The surface this binder covers is a stretch of helix crowded with positive charge. Arginines and lysines dominate it, with a few threonines, an alanine and a valine between them, so a partner can offer acids to the charges or flat, greasy side chains to the gaps. The target is a DUF4890 domain-containing protein from Bacteroidota, and the binder is a nanobody, numbered here sequentially along its chain. Everything below, structures and binding outcomes alike, was computed from modeled complexes, not measured.

Target: MKKLIILGAFILTAGLVSAQTQTKKVNQRQKNQTERITKGVKSGELTKKETKNLARQQRDIRRTKRAAKSDGKVTKKERAVIHSKQNAASRNIKRKKNNDRSRN

Starting nanobody: QVKLEESGGGLVQAGGSLRLSCAASERPDDFYGMAWFRQAPGAEREFVAVILWSDGDTYYADSVKGRFTISRDNAKVTVYLQMNNLKREDTAVYFCAVLPGFYPYDDLEEYDYWGQGTQVTVSS

A model of the two together, with the target as the first chain:
């Protein structure tokens, strides 16, 4: 088979499978970030105010994902936007668990 | 897309009991459990109880601890609220909602999917 035909077939097949499973990595990152926030709340590393701040970011991520999924297809560009928001949230979780904890 | 349908509200005398039910039409993508909120006349909607779907852990508002019990049906996306020893202060519209992430479970701004509510009226 020609290399181009193989790549084209794989792209189309991967695109269809990716469309049906397009948020798998996003979903795993949401689960992981939820666990990080949960641990920070239970350990006392996160204050109530910090938890609300982090929750607002997670809410934005959930709603962005929902909007992207609304037509049954999630584009590569839409996933990149969600991952960018998840990157910012990941940095914020780390910062608040390490730097914003009240000792009093 | 997901629709929540509450039932079981009504008029009851103080000291009485009611059991509320809420069924979801499907399990949404972001689903960690289900919760009950309530709204008394002239008040803001407030947290009542939540149950986590994975392990059945429950959390309650202080005002209802020991009187209300939240439970679930593992085979369905259905949550229940058993309300015992009802007081006049429990009079409200009770709303079911889907918990999309574990924390904060008591903040109504985190919830995207709500039922239409069922009225509970406690007569003195």

In the starting model, the nanobody's first and third loops (CDR1 and CDR3) did the work. Binder acids Asp29, Asp30, Glu109, Glu110 and Asp112 paired with target lysines and arginines. Binder Phe102 and Tyr103 lay against target Thr38, and Tyr113 hydrogen-bonded to target Arg66. This was the first current lead.

When p.Phe102Ser + p.Tyr111Gly was applied, contact with the target was predicted to weaken, so the lead stood. Both positions are in CDR3. Phe102 had rested on target Thr38, while Tyr111 only grazed Arg63. The mutant had no reliably modeled placement, so its new contacts can't be read. Trimming two large aromatics at once may have cost too much surface.

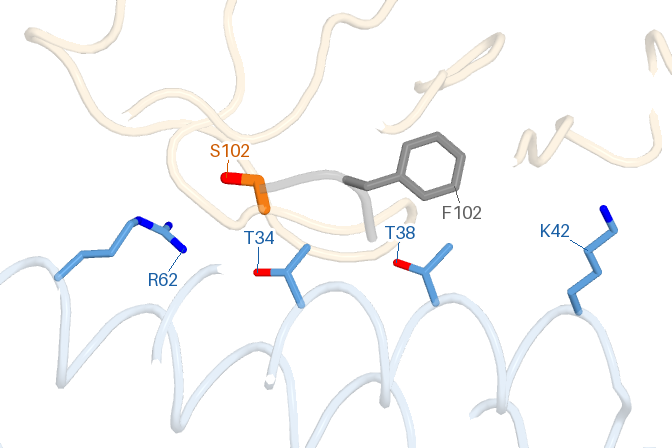
p.Phe102Ser near target Thr34, Thr38, Lys42 and Arg62, with the old side chain in gray, the new one in orange and the target's residues in blue. Here and below, any dashes link polar atoms that lie close in one sampled model; a bond that most other predictions lack is treated as absent in the text.

For p.Tyr32Leu + p.Tyr103Arg, the predicted effect on binding was strongly unfavorable, and neither replacement was kept. Tyr32, in CDR1, had covered target Thr34, and Tyr103, in CDR3, had covered Thr38 and Val41. The model could not place this mutant with confidence either. Arg103 probably suffered from bringing positive charge to a positive surface, though Leu32 may share the blame.

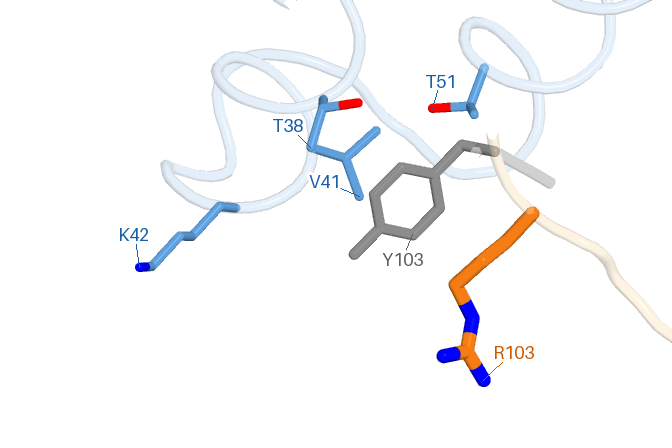
p.Tyr103Arg beside target Thr38, Val41, Lys42 and Thr51.

Introduced into the binder, p.Pro100Tyr + p.Tyr113Ile gave an affinity predicted to be about conserved, and the lead did not change. At the start of the CDR3 contact region, Tyr100 stayed against target Arg62 as Pro100 had. Near the loop's end, Ile113 lost the hydrogen bond to Arg66 and made only slight contact there. Asp30 also lost its packing against Arg62. The contacts don't show what offset these losses.

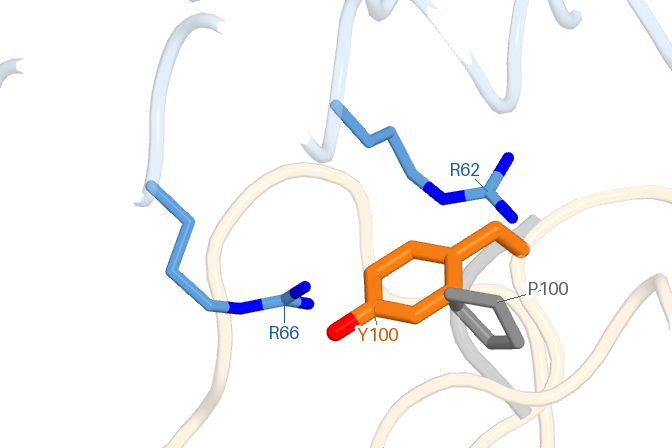
p.Pro100Tyr near target Arg62 and Arg66.

With p.Pro100Leu + p.Tyr103Phe + p.Glu110Asp applied, binding was presumably reduced, and the lead stayed. Leu100 kept its place on target Arg62 and added a hydrogen bond from its backbone. Phe103 touched several residues, including Thr38 and Ala55, but only lightly. Asp110 kept a salt bridge to Arg59 and lost the one to Arg62. Its shorter side chain may explain part of the deficit, but the three replacements can't be separated.

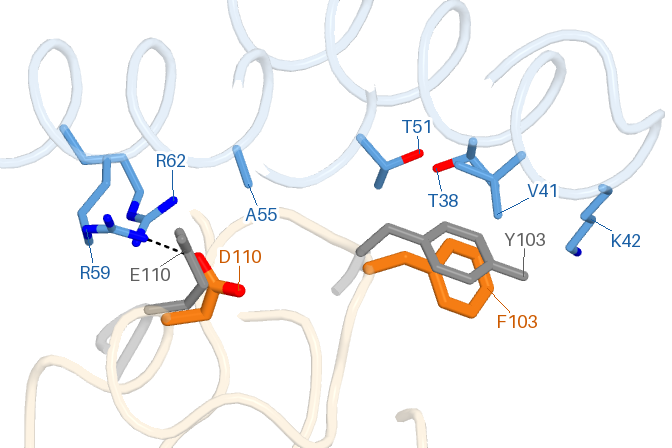
p.Glu110Asp and p.Tyr103Phe among target Thr38, Val41, Lys42, Thr51, Ala55, Arg59 and Arg62.

Computationally, the binder carrying p.Asp30Glu + p.Glu110Phe bound favorably compared with the current lead, and both replacements were carried forward. Glu30 kept the hydrogen bond to target Gln30 and the salt bridge to Lys65. Phe110 gave up Glu110's salt bridges to Arg59 and Arg62 and settled on Lys52, Ala55 and Arg56. Nearby, Asp107 now paired with Lys52, and Glu109 with Arg56. A broad aromatic face probably suits the nonpolar parts of this patch, though the gain belongs to the pair.

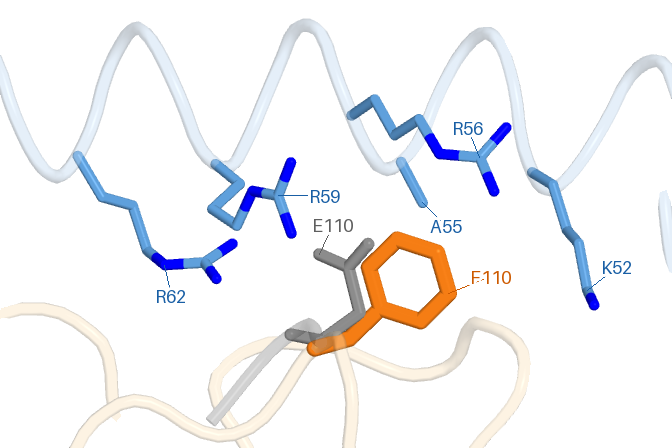
p.Glu110Phe with target Lys52, Ala55, Arg56, Arg59 and Arg62.

When p.Asp29Leu + p.Tyr103Lys + p.Phe110Leu was applied, contact was predicted to weaken greatly, and the lead held. Asp29 had paired with target Lys65 and Lys69, Tyr103 had packed against Ile37, Ala55 and Gln58, and Phe110 had covered Lys52, Ala55 and Arg56. No dependable pose emerged. Between them, Leu29 and Lys103 removed a negative charge and added a positive one, a likely handicap here.

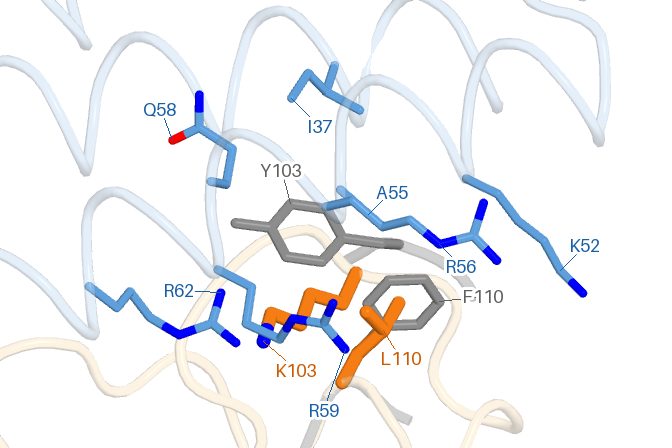
p.Tyr103Lys and p.Phe110Leu, laid onto the earlier design's pose, near target Ile37, Lys52, Ala55, Arg56, Gln58, Arg59 and Arg62.

For p.Tyr103Lys + p.Phe110Val + p.Tyr113Trp, the predicted effect on binding was again strongly unfavorable, and none was adopted. Tyr103 and Phe110 started from the contacts just described, and Tyr113 from its hydrogen bond to target Arg66. The modeled placement was too uncertain to show what replaced them. Val110 is much smaller than Phe and has no aromatic face, which may have exposed the Lys52 to Arg56 patch.

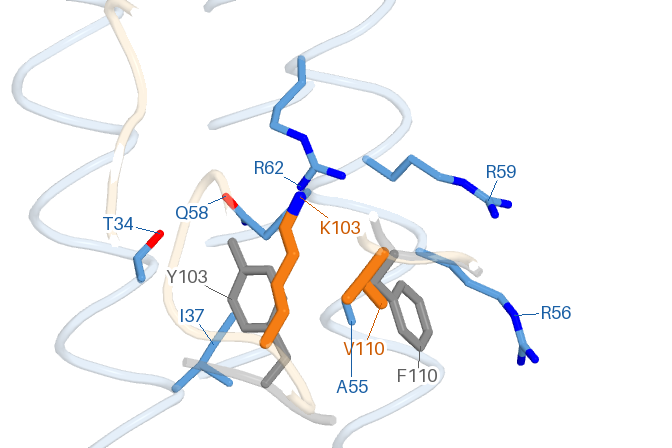
p.Tyr103Lys and p.Phe110Val, laid onto the earlier design's pose, near target Thr34, Ile37, Ala55, Arg56, Gln58, Arg59 and Arg62.

Introduced into the binder, p.Pro100Thr + p.Glu109Gln gave an affinity predicted to be badly compromised, so the lead remained. Pro100 had sat on target Arg62. Glu109 had bridged Arg56 and Arg59, also hydrogen-bonding to Arg59 through its backbone. The model reached no trustworthy arrangement. Gln109 offers neither a negative charge nor a greasy surface to those arginines, a possible reason, but Thr100 changed at the same time.

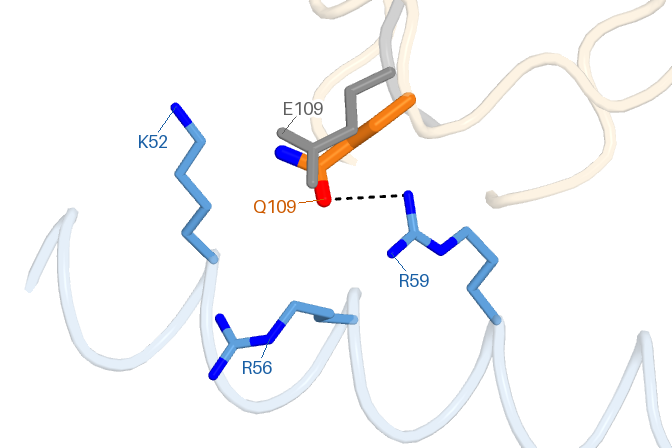
p.Glu109Gln facing target Lys52, Arg56 and Arg59.

With p.Glu30Val + p.Glu109Asp applied, binding was presumably reduced, and the lead kept its glutamates. Val30 still lay against target Gln30 and Arg62 but lost the hydrogen bond to Gln30 and the salt bridge to Lys65. Asp109 kept only its backbone hydrogen bond to Arg59. Tyr103 gained contact with Thr51. The lost charge pairing at both sites is the likeliest cause.

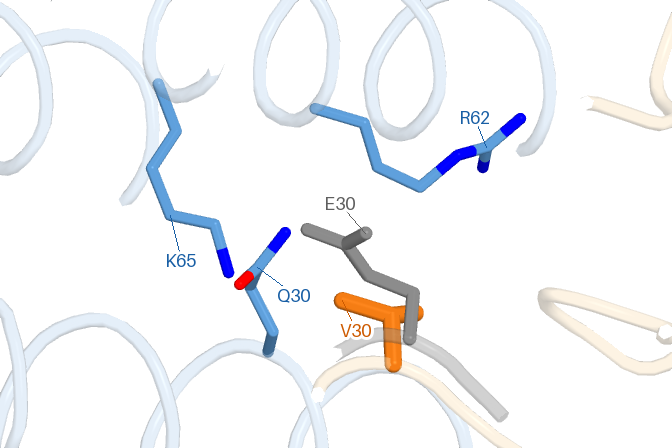
p.Glu30Val near target Gln30, Arg62 and Lys65.

Computationally, the binder carrying p.Pro100Leu + p.Phe110Asp bound far less favorably than the current lead, which was left as it was. Pro100 had touched target Arg62, and Phe110 had covered Lys52, Ala55 and Arg56. The new interface could not be modeled reliably. Asp110 has the opposite charge to its neighbors, yet it is small and lacks the nonpolar face of Phe, which may matter more here.

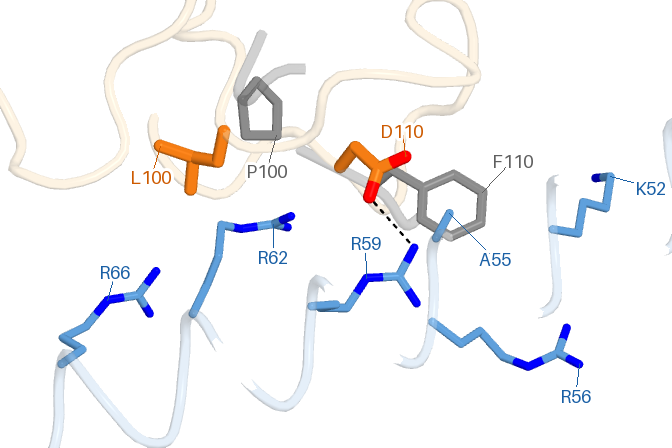
p.Phe110Asp and p.Pro100Leu near target Lys52, Ala55, Arg56, Arg59, Arg62 and Arg66.

When p.Pro100Arg + p.Tyr113Arg was applied, contact was predicted to weaken greatly, and neither arginine was kept. Arg100 ended up near target Arg66, positive facing positive, and Arg113 held no lasting contact in place of Tyr113's hydrogen bond to Arg66. Binder Asp29 lost its salt bridge to Lys65, and Asp112 its bridge to Arg62. Charge repulsion is the probable reason.

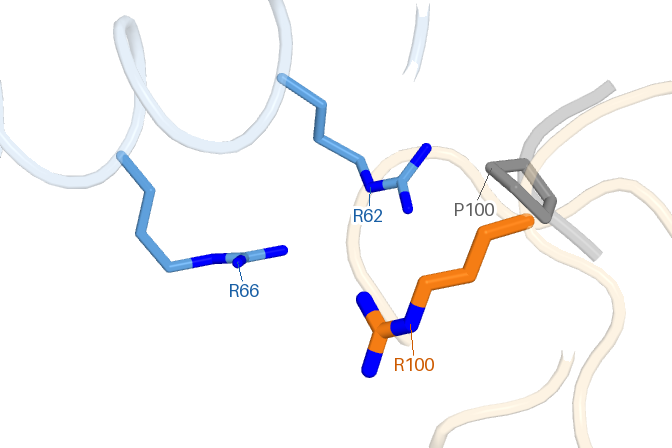
p.Pro100Arg close to target Arg62 and Arg66.

For p.Phe102Trp + p.Asp112Glu, the predicted effect on binding was roughly null, and the lead did not move. The binder sat differently on the target. Trp102 spread over Thr34, Ile37, Thr38 and Thr51, where Phe102 had met Thr38 and Lys42. Glu112 paired with Arg62, Arg63 and Arg66. Glu30 gained a salt bridge to Arg62, while Asp29 lost its bridge to Lys65. The richer contacts don't explain why no gain was predicted.

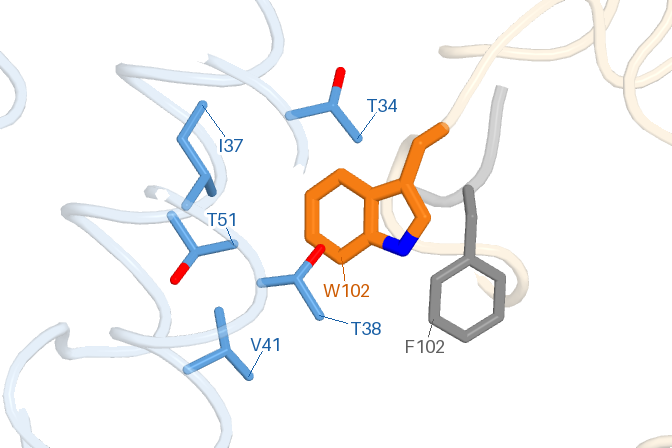
p.Phe102Trp near target Thr34, Ile37, Thr38, Val41 and Thr51, with the old binder laid onto the new pose.

Introduced into the binder, p.Pro100Thr + p.Phe102Ser + p.Glu109Leu gave an affinity predicted to be improved, and all three were carried forward. Thr100 stayed on target Arg62, and Ser102 only brushed Thr34 and Thr38. Leu109 swapped Glu109's salt bridges for packing on Lys52, Ala55 and Arg56. The binder shifted, Phe110 gave up its contacts with Lys52 and Arg56, and Glu30 gained a salt bridge to Arg66. Leu109's nonpolar surface may have helped, but no single replacement can claim the gain.

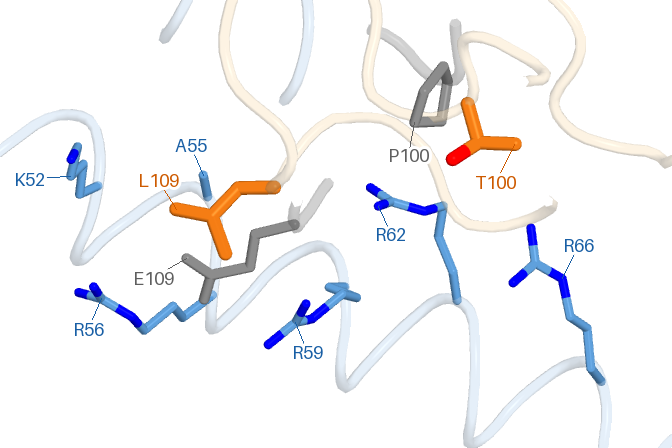
p.Glu109Leu and p.Pro100Thr near target Lys52, Ala55, Arg56, Arg59, Arg62 and Arg66.

With p.Gly101Ala + p.Tyr103Arg + p.Tyr113Asn applied, binding was presumably much reduced, and the lead was unchanged. Gly101 had made slight contact with target Thr34 and Arg62, Tyr103 had packed on Thr38, Val41 and Lys42, and Tyr113 had bonded to and covered Arg66. The mutant's pose was unreliable. Arg103 again put positive charge near Lys42, a plausible source of trouble.

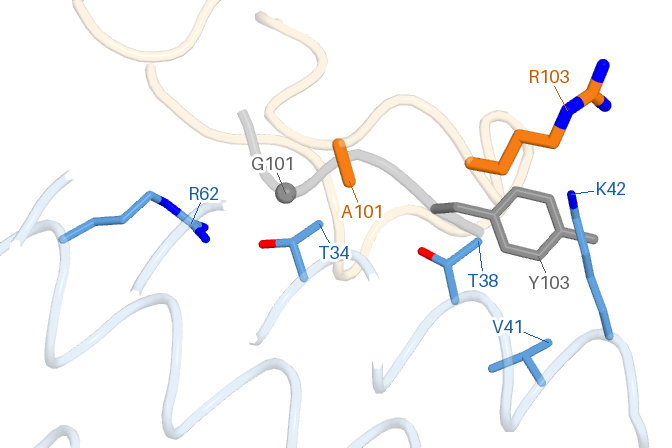
p.Tyr103Arg and p.Gly101Ala near target Thr34, Thr38, Val41, Lys42 and Arg62.

Computationally, the binder carrying p.Gly101Lys + p.Tyr103Phe bound far less favorably than the current lead, and both replacements were dropped. Gly101 and Tyr103 started from the same contacts as in the previous mutant, and again the model gave no firm placement. Lys101 would bring another positive charge close to target Arg62, which may have hurt. Phe103's share is unknown.

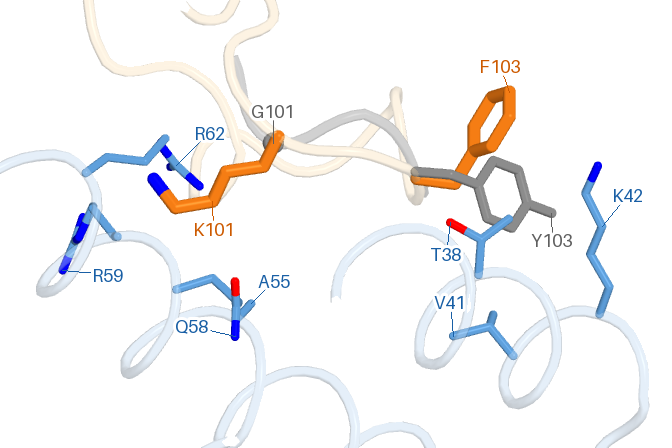
p.Tyr103Phe and p.Gly101Lys, laid onto the earlier design's pose, near target Thr38, Val41, Lys42, Ala55, Gln58, Arg59 and Arg62.

When p.Asp29Glu + p.Tyr103Met was applied, contact was predicted to weaken, and the lead stood. Glu29 kept the salt bridges to target Lys65 and Lys69 and added a hydrogen bond to Asn27. Met103 held on to Thr38 but lost Val41 and Lys42. The loss of Tyr103's aromatic surface is the likelier cause.

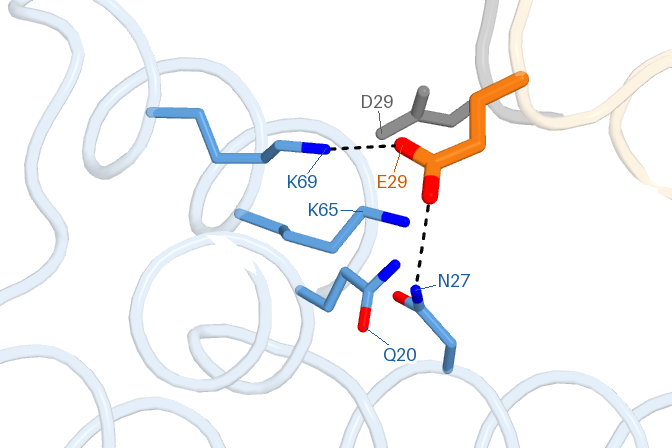
p.Asp29Glu near target Gln20, Asn27, Lys65 and Lys69.

For p.Leu52Trp + p.Gly101Asn, the predicted effect on binding was favorable, and both were carried forward. Residue 52, in CDR2, had no lasting contact with the target before or after, so the contacts don't explain any contribution from Trp52. Asn101 hydrogen-bonded to target Arg62 and to the backbone of Ala55. Tyr32 gained a hydrogen bond to Thr34, and Thr100 gained hydrogen bonds to Arg62, while Asp29 lost its bridge to Lys65. Asn101's polar side chain probably helped, where Gly had none to offer.

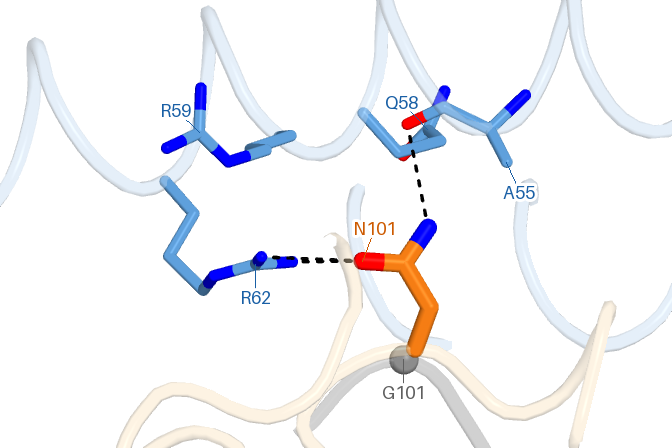
p.Gly101Asn near target Ala55, Gln58, Arg59 and Arg62.

Introduced into the binder, p.Pro104Ile + p.Leu109Ile gave an affinity predicted to be badly compromised, so neither was kept. Ile104 gained packing on target Thr51 and Lys52. Ile109 kept its backbone hydrogen bond to Arg59 but lost its packing there. Hydrogen bonds also vanished from Tyr32 to Thr34, from Thr100's backbone to Arg62, and from Asn101 to the backbone of Ala55. Losing that polar network probably outweighed Ile104's new contacts.

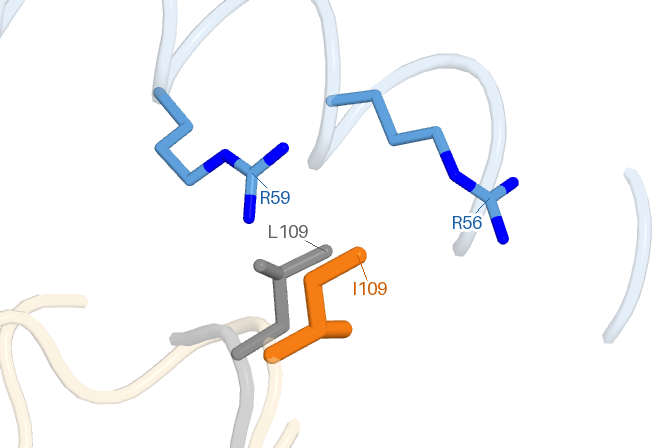
p.Leu109Ile near target Arg56 and Arg59.

The overall best was therefore the lead carrying Glu30, Trp52, Thr100, Asn101, Ser102, Leu109 and Phe110, predicted to bind far better than the starting nanobody.

Final nanobody: QVKLEESGGGLVQAGGSLRLSCAASERPDEFYGMAWFRQAPGAEREFVAVIWWSDGDTYYADSVKGRFTISRDNAKVTVYLQMNNLKREDTAVYFCAVLTNSYPYDDLLFYDYWGQGTQVTVSS

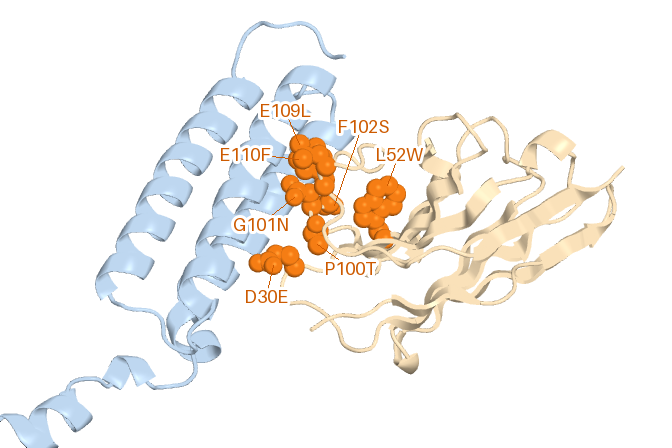
The whole final complex, with the target in pale blue, the binder in pale orange and the side chains that differ from the start as orange spheres.

What does this target want from a binder? The predictions favor acids at the edges of the interface: Asp29 and Glu30 toward target Lys65, Arg66 and Lys69, Asp107 toward Lys52, and Asp112 toward Arg62 and Arg66. Glu112 was predicted to do about as well, in company with Trp102.

In the middle, they favor nonpolar surface. Phe110 covers Lys52, Ala55, Arg56 and Arg59, and the mutants with Asp, Leu or Val there all fell short, though always alongside other changes. Leu109 served better than Glu within a triple replacement, while Gln, Asp and Ile appeared only in weaker mutants. Tyr103, over Thr38 and Val41, was never replaced without a predicted loss, even by Phe or Met, though never on its own.

Small polar side chains suit the stretch between: Thr100 and Asn101 at Arg62, and Ser102 at Thr38. They depend on context, since Thr100 and Ser102 each also appeared in a weaker mutant. Tyr32 and Tyr113 are worth keeping for their hydrogen bonds to Thr34 and Arg66, although Ile113 came with little predicted change beside Tyr100.

The clearest thing to avoid is added positive charge. Every mutant that brought Lys or Arg to position 100, 101, 103 or 113 was predicted to bind far worse. Other replacements came along each time, but the pattern fits a target already crowded with the same charge.